A helical surface that mixes greasy side chains with charged ones sets a binder an awkward chemical problem. Covering leucines and aromatic rings releases water, which is favorable, but covering a nearby aspartate or glutamate is costly unless a polar partner takes the water's place. The site here is such a surface, on a siderophore-related nonribosomal peptide synthase from Paraburkholderia, possibly a single domain of it.

The target sequence: MNGEVTELRDHAFARAAEANAHKDAESTELSAAIRCEAATRARVAISHQRLLRQRALVHGLAVGGVDQSFARHCLQGLEDSFHALSLIWEMRLHKLDALLDSEAR

The binder is an antibody Fv, starting from these heavy and light chains: VH: QVQLVQSGGGLVQPGGSLRVSCAASGFTLFLYKMDWVRQAPGKGFEWVGRSKNPVINPTTEYAASVRGRFTISRHTSEDLLYLELNTVKTEDTAVYFCARGNIEFSRRNKRIISLDIWGQGTMVTVSS VL: DIQMTQSPSSVSASVGDRVIITCRASQGIYRKLAWYQQKPGRAPRLLIYDASILHSGVPSRFSGRGSGTEFTLTINSLQPEDFATYYCQQLYNSVFTFGGGTKVEIK

Structure prediction before any mutation:
Amino acid sequence: MNGEVTELRDHAFARAAEANAHKDAESTELSAAIRCEAATRARVAISHQRLLRQRALVHGLAVGGVDQSFARHCLQGLEDSFHALSLIWEMRLHKLDALLDSEAR
Amino acid sequence: QVQLVQSGGGLVQPGGSLRVSCAASGFTLFLYKMDWVRQAPGKGFEWVGRSKNPVINPTTEYAASVRGRFTISRHTSEDLLYLELNTVKTEDTAVYFCARGNIEFSRRNKRIISLDIWGQGTMVTVSS
Amino acid sequence: DIQMTQSPSSVSASVGDRVIITCRASQGIYRKLAWYQQKPGRAPRLLIYDASILHSGVPSRFSGRGSGTEFTLTINSLQPEDFATYYCQQLYNSVFTFGGGTKVEIK
């Protein structure tokens, strides 16, 4: 008798502990997704600024009649990097949106 | 330091066209949703349309009153936003504002949305 | 579309007065409401967003309250620079809509 009642109480405590741990894990995942989105967004902003500076350089060389072939090669690399970072940012936003939409009230 | 500087606008006849421009300074326009909002003389505000973040959703949205007549676009290589007004009507006479759509994420309030930076406004007068 | 009803349409007040402006939404918008100040010939200035968050650089005499369908903007101790027109705006629906405005005039 005593063992059965104690076991039921122990199971109730275990279920409550599991629910709290699950809730904490969900909160941690959302917090991490928020930080991850913000960090990726900052990298996209930096990459975009570098891209705009390189575009201005290529334009200035073209107007001045200076050989722009090396600058255009670097520009392509920056465009590829910016595109890749933008796709990663899109993925981070999708994950964040899913977590925000699925969160209990 | 962070600002939106508008240009263009002016007088146009009904059925005509013109373009209003909006330039970002001190921030990266690409990262933000951008809205156009208008204010007829002596009146309140009417939302005109939105250019969504080009990475996530490159679509545009328009108020019913301007859909099919106005076009919102972004310059591919600069921090510039455009509003093209076509087939204009006298009812389109207003000051047109561009505004930056900001979003903050938090656990408690989820998505916190604001129009936190506004351009100085551009007058468009449609007169026969 | 969500209708935003703002009251009063105008207020005649003196420096130092407490001014309360009310905004009502035609449906629940949670806390997705902003308040703006506009002076003649100028762009609107964001004062408050998410119903109660004070925008950077806005004096603490401005405060916002409310959720759901009813919202208030309060100006504690009106200053000379506060004579302007005030607008509310919902940001819950993608089609943004604005209140009709409240003109705060010197008595």

Numbering runs sequentially along each chain, without an antibody numbering scheme. Every structure here is computed, and every effect comes from comparing modelled interfaces rather than from measurement. Each candidate is made from the incumbent, the best design so far, and judged against it.

The starting contacts come from the heavy chain. CDR-H1 lies near target Val44, His48 and Phe82, CDR-H2 near target Ser86, Trp89 and Leu93, and CDR-H3 reaches from target Ser27 across to Leu100 and Asp101.

The first candidate changes heavy Phe105 to Asn, and it is predicted to bind far more weakly. The phenyl ring in CDR-H3 sits among target Ile34, Glu37, Leu93, Leu96 and Leu100, a mostly hydrocarbon patch. With Asn, the model finds no convincing placement for the antibody. A small polar amide is probably a poor cover for that patch.

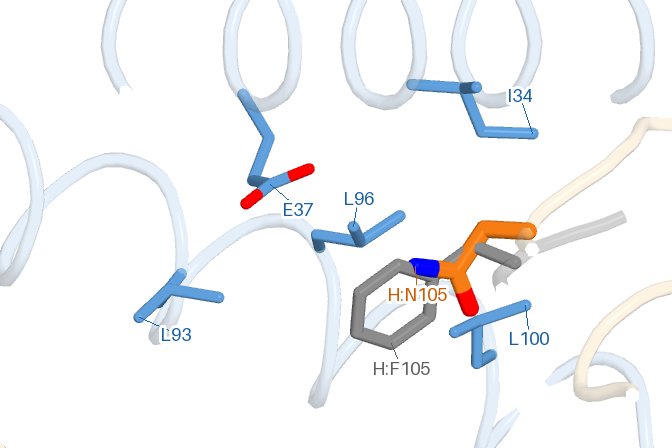
Heavy Phe105 to Asn by target Ile34, Glu37, Leu93, Leu96 and Leu100, with the old side chain gray, the new one orange and target residues blue. Only one of the repeated predictions is pictured each time, with dashes for its possible hydrogen bonds; the text goes by what most predictions agree on, which may be fewer bonds.

Mutating heavy Lys110 to Tyr lowers predicted affinity. Lys lies against target Leu100 and Glu103, while Tyr only grazes Leu100. The antibody also shifts: heavy Val55 gains target Trp89, but heavy Phe105 loses target Glu37 and Leu93, and heavy Arg107 loses target Leu30. The rigid ring may fit less easily than a flexible, positive chain beside a glutamate.

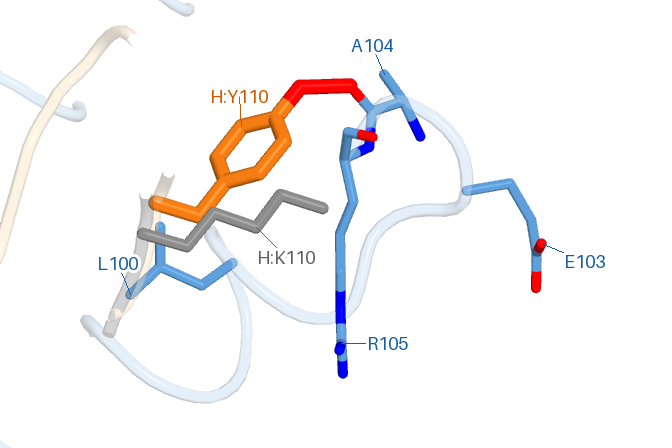
Heavy Lys110 to Tyr, with target Leu100, Glu103, Ala104 and Arg105.

With heavy Phe105 to Leu, predicted affinity falls steeply. Again the complex has no reliable modelled arrangement. Since Leu keeps the greasy character and fares as Asn does, the patch around target Ile34 and Leu96 seems to need the reach and flat face of a ring.

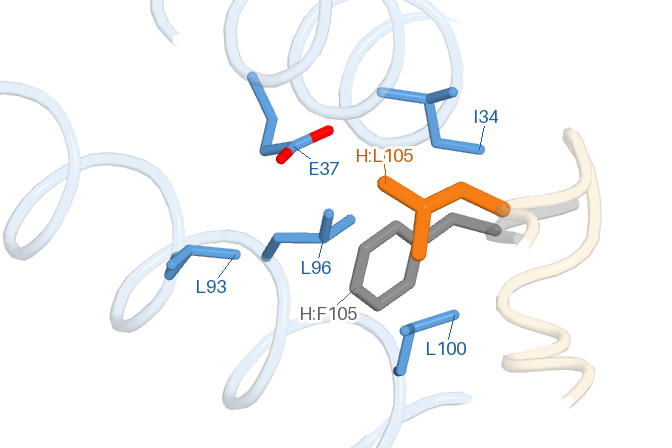
Heavy Phe105 to Leu, laid onto the earlier design's pose, with target Ile34, Glu37, Leu93, Leu96 and Leu100.

The candidate carrying heavy Leu31 to Ile is predicted to bind more tightly and becomes the incumbent. Both isomers touch target Arg41, Val44, Ala45 and Trp89, so the gains lie elsewhere. Heavy Thr28 reaches target Ala45, while heavy Thr76 makes a backbone hydrogen bond to target His48 and heavy Asp79 settles against it. Branching closer to the backbone may seat this version of CDR-H1 a little differently.

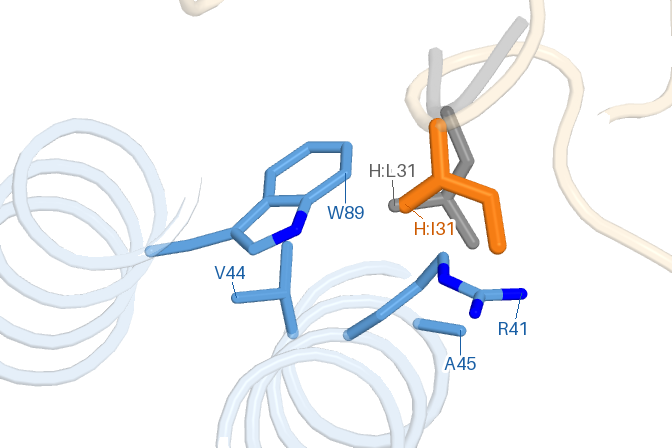
Heavy Leu31 to Ile, with target Arg41, Val44, Ala45 and Trp89.

Heavy Val55 to Tyr leaves predicted affinity about the same, so Val stays. In the incumbent, this CDR-H2 residue rests on target Ser86, Trp89 and Glu90. Tyr keeps Ser86 and hydrogen-bonds to target His83, but gives up Trp89 and Glu90, and the bond from heavy Thr76 disappears. The gains and losses appear to cancel.

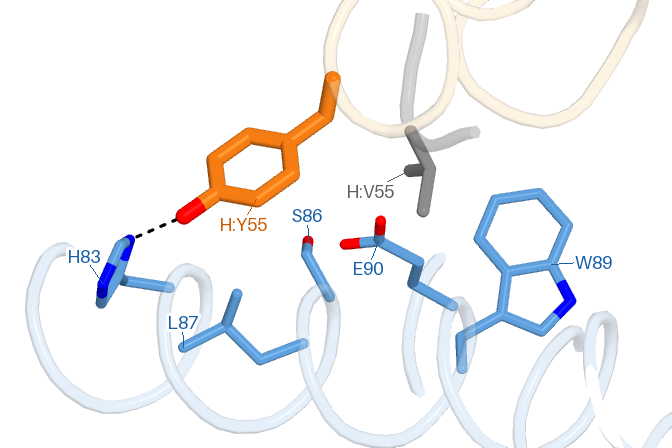
Heavy Val55 to Tyr, with target His83, Ser86, Leu87, Trp89 and Glu90.

Pairing heavy Ile31 to Leu with heavy Ile56 to Leu gives weaker predicted binding. Position 31 keeps its partners, while position 56 trades hydrophobic target Leu93 for charged Glu90. Heavy Thr28 loses target Ala45 and its hydrogen bond to His48, and heavy Phe30 loses His48 too. Undoing the earlier gain could explain this, but the two shares cannot be separated.

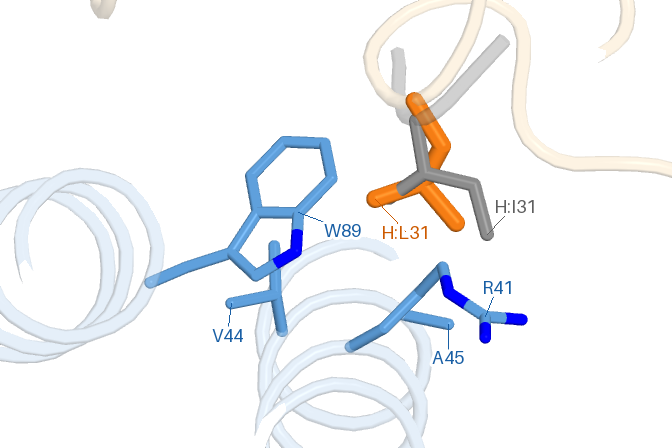
Heavy Ile31 to Leu, with target Arg41, Val44, Ala45 and Trp89.

Next come heavy Thr28 to Leu and heavy Ser106 to Leu, and predicted affinity decreases sharply. Thr28 touches target Ala45, His48 and Gln49 and hydrogen-bonds to the histidine, whereas Ser106 only brushes target Ile34 and Leu100. The double mutant yields no trustworthy pose. A lost hydroxyl or crowding in either loop could be responsible.

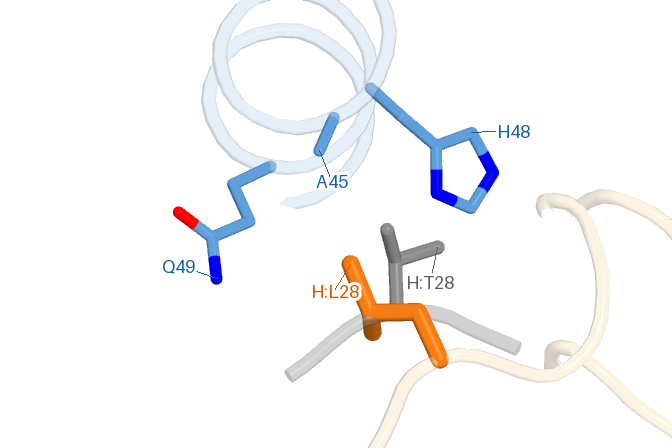
Heavy Thr28 to Leu, with target Ala45, His48 and Gln49.

A candidate combining heavy Phe30 to Tyr and heavy Arg111 to Gly is predicted to bind much more weakly. Tyr retains target Val44, His48 and Phe82, adding Trp89 and a hydrogen bond to Ser86. Gly, however, keeps nothing of the arginine's salt bridges to target Asp97 and Asp101 or its contact with Leu100. That loss is the likelier cause, though the mutations arrive together.

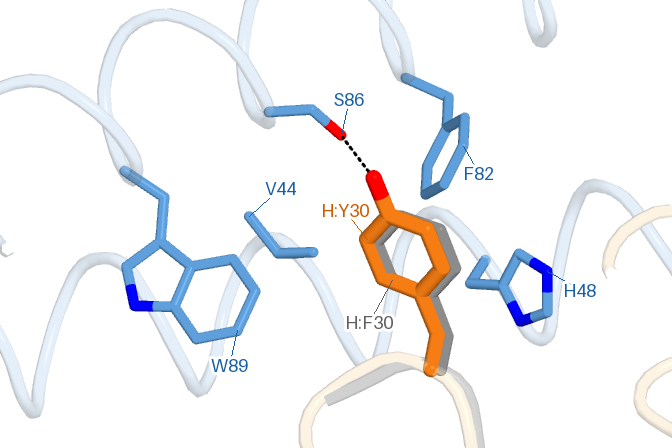
Heavy Phe30 to Tyr, with target Val44, His48, Phe82, Ser86 and Trp89.

Predicted affinity increases with heavy Pro54 to Gly, which joins Ile31 in a new incumbent. Pro has no lasting target contact and Gly only skims target Glu90, but the neighbors rearrange. Heavy Val55 gains target His83 and Leu87, and heavy Phe30 gains Ser86. In exchange, heavy Asn53 leaves target Trp89, heavy Ile56 leaves Leu93 and heavy Asp79 leaves His48. Removing proline's backbone constraint plausibly lets CDR-H2 settle better along the helix.

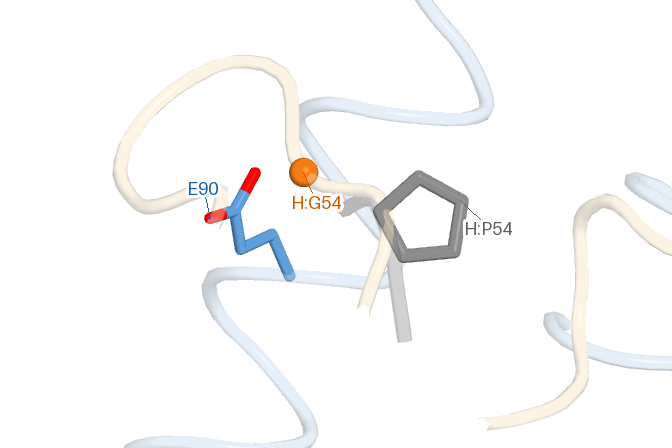
Heavy Pro54 to Gly, with target Glu90.

Changing heavy Phe30 to Leu weakens predicted binding. The ring spans target Val44, His48, Phe82, Ser86 and Trp89, of which Leu keeps only His48 and Phe82. Heavy Ile31 also loses target Val44, and heavy Val55 loses His83 and Leu87. New contacts from heavy Asn53 to target Trp89 and heavy Arg107 to target Ser31 apparently fall short of compensating in this setting.

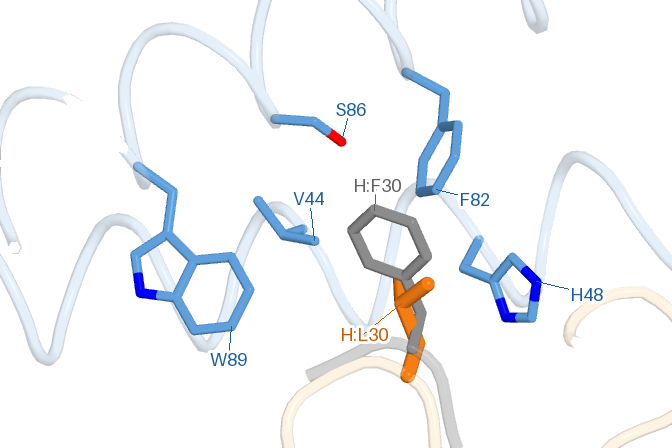
Heavy Phe30 to Leu, with target Val44, His48, Phe82, Ser86 and Trp89.

For heavy Ile56 to Arg, predicted affinity is essentially unchanged, and Ile remains. Ile now touches target Leu87 and Glu90, with a backbone hydrogen bond to the latter. Arg keeps only Leu87, and heavy Asn57 also loses its backbone bond to Glu90. No salt bridge forms despite the nearby acid, and the contacts do not explain why these losses cost so little.

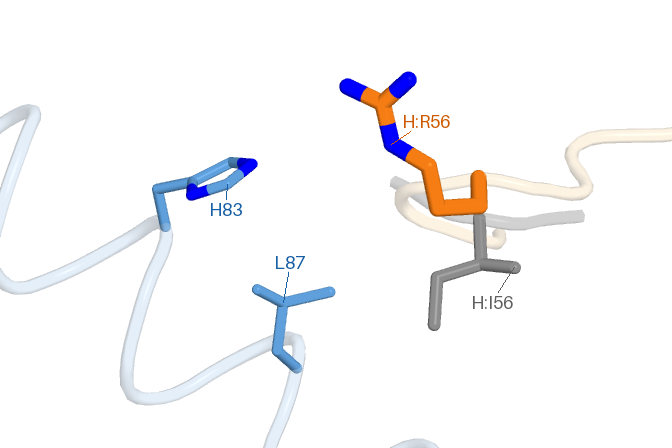
Heavy Ile56 to Arg, with the old binder laid onto the new pose and target His83 and Leu87 drawn.

Together, heavy Gly54 to Asn and heavy Lys110 to Leu decrease predicted affinity. Asn, like Gly, hardly meets target Glu90, while Leu extends position 110 from target Leu100 to Glu103 and Ala104. Meanwhile heavy Val55 loses target His83, and heavy Asn57 its bond to Glu90. Either a less flexible CDR-H2 or the missing positive charge may outweigh the added packing.

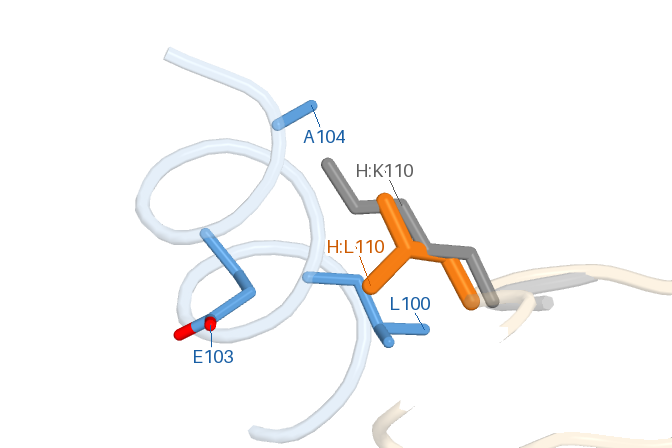
Heavy Lys110 to Leu, with target Leu100, Glu103 and Ala104.

On its own, heavy Phe30 to Tyr is predicted to bind about as tightly as the incumbent, which stands. Tyr keeps target Val44, His48 and Trp89 and hydrogen-bonds to His48, but drops Phe82 and Ser86. Heavy Arg111 also loses its bond to the backbone of target Asp97. This tolerance points toward Arg111 as the cause of the earlier steep decline, although the background now includes Gly54.

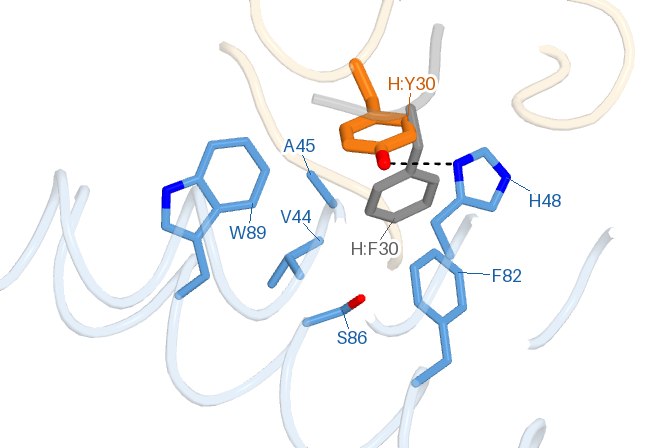
Heavy Phe30 to Tyr, with target Val44, Ala45, His48, Phe82, Ser86 and Trp89.

Heavy Ile56 to Leu alongside heavy Arg111 to Asn brings a large drop in predicted affinity. Leu preserves the contacts of Ile and adds target His83, which heavy Val55 loses. Asn, short and neutral, forfeits the salt bridges to target Asp97 and Asp101 and scarcely reaches Leu100. Both candidates lacking Arg111 fall far, which implicates the arginine without isolating it.

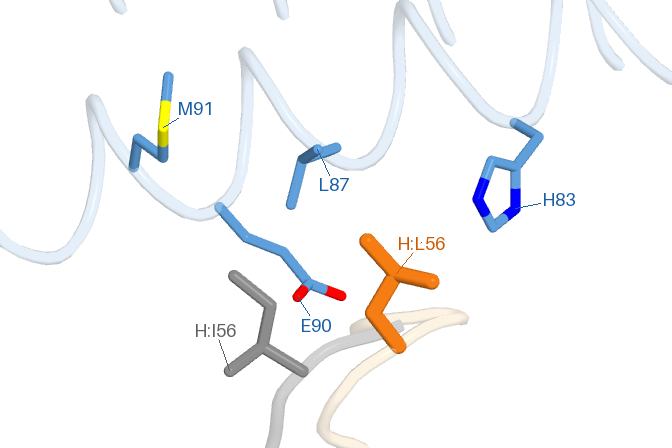
Heavy Ile56 to Leu, with target His83, Leu87, Glu90 and Met91.

Combining heavy Phe30 to Leu with heavy Ile31 to Leu produces tighter predicted binding and a new incumbent. Leu30 holds target Phe82 and Ser86, and Leu31 holds Arg41, Val44 and Trp89, so each covers less than its predecessor. Around them, heavy Thr28 moves from target Ala45 to Phe82, heavy Asn53 regains Trp89, and framework residue heavy Ser77 makes a backbone hydrogen bond to target Arg55. Heavy Val55 loses target His83 and heavy Ile56 loses Glu90. The same Leu30 is predicted to weaken binding beside Ile31, so these neighbors appear to be coupled, perhaps through how the whole loop sits.

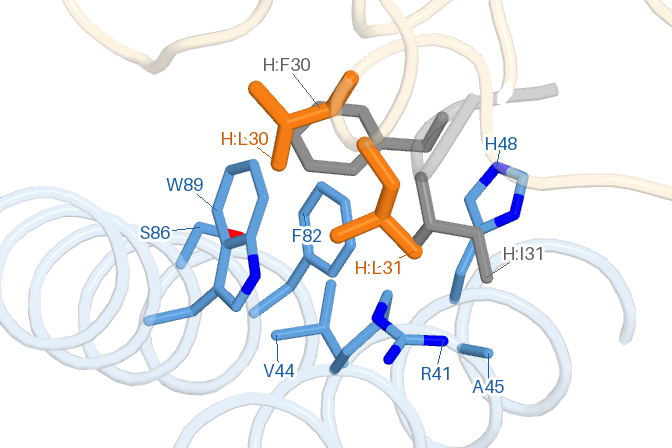
Heavy Phe30 to Leu and heavy Ile31 to Leu, with target Arg41, Val44, Ala45, His48, Phe82, Ser86 and Trp89.

That candidate is the overall best, predicted to bind far more tightly than the start and with a confidently modelled interface. Because position 31 has returned to Leu, it differs only by heavy Phe30 to Leu and heavy Pro54 to Gly, and the light chain is unchanged.

The final sequences: VH: QVQLVQSGGGLVQPGGSLRVSCAASGFTLLLYKMDWVRQAPGKGFEWVGRSKNGVINPTTEYAASVRGRFTISRHTSEDLLYLELNTVKTEDTAVYFCARGNIEFSRRNKRIISLDIWGQGTMVTVSS VL: DIQMTQSPSSVSASVGDRVIITCRASQGIYRKLAWYQQKPGRAPRLLIYDASILHSGVPSRFSGRGSGTEFTLTINSLQPEDFATYYCQQLYNSVFTFGGGTKVEIK

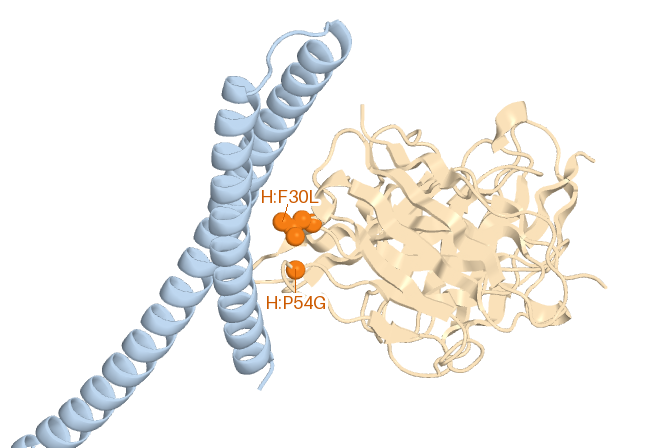
The whole final complex, with the target pale blue, the binder pale orange and side chains that differ from the start as orange spheres.

The predictions favor a binder anchored through CDR-H3, with an aromatic ring at heavy 105 on the patch around target Ile34, Leu93, Leu96 and Leu100, and an arginine at heavy 111 facing target Asp97 and Asp101. Heavy Arg107, never varied, hydrogen-bonds to target Ser27 and Ser31, and Lys is the best residue tried at heavy 110. In CDR-H1, they favor leucines at both heavy 30 and 31 against target Phe82, Val44 and Trp89, with heavy Thr28 bonding to target His48. In CDR-H2 they favor a flexible glycine at heavy 54, while heavy 55 and 56 tolerate larger side chains without gaining from them.

The changes to avoid, on these predictions, are shrinking heavy Phe105, removing the charge at heavy 111, placing Tyr at heavy 110, and putting leucines at heavy 28 and 106 together. Heavy 30 and 31 are best chosen as a pair, since the preferred side chain at one appears to depend on the other.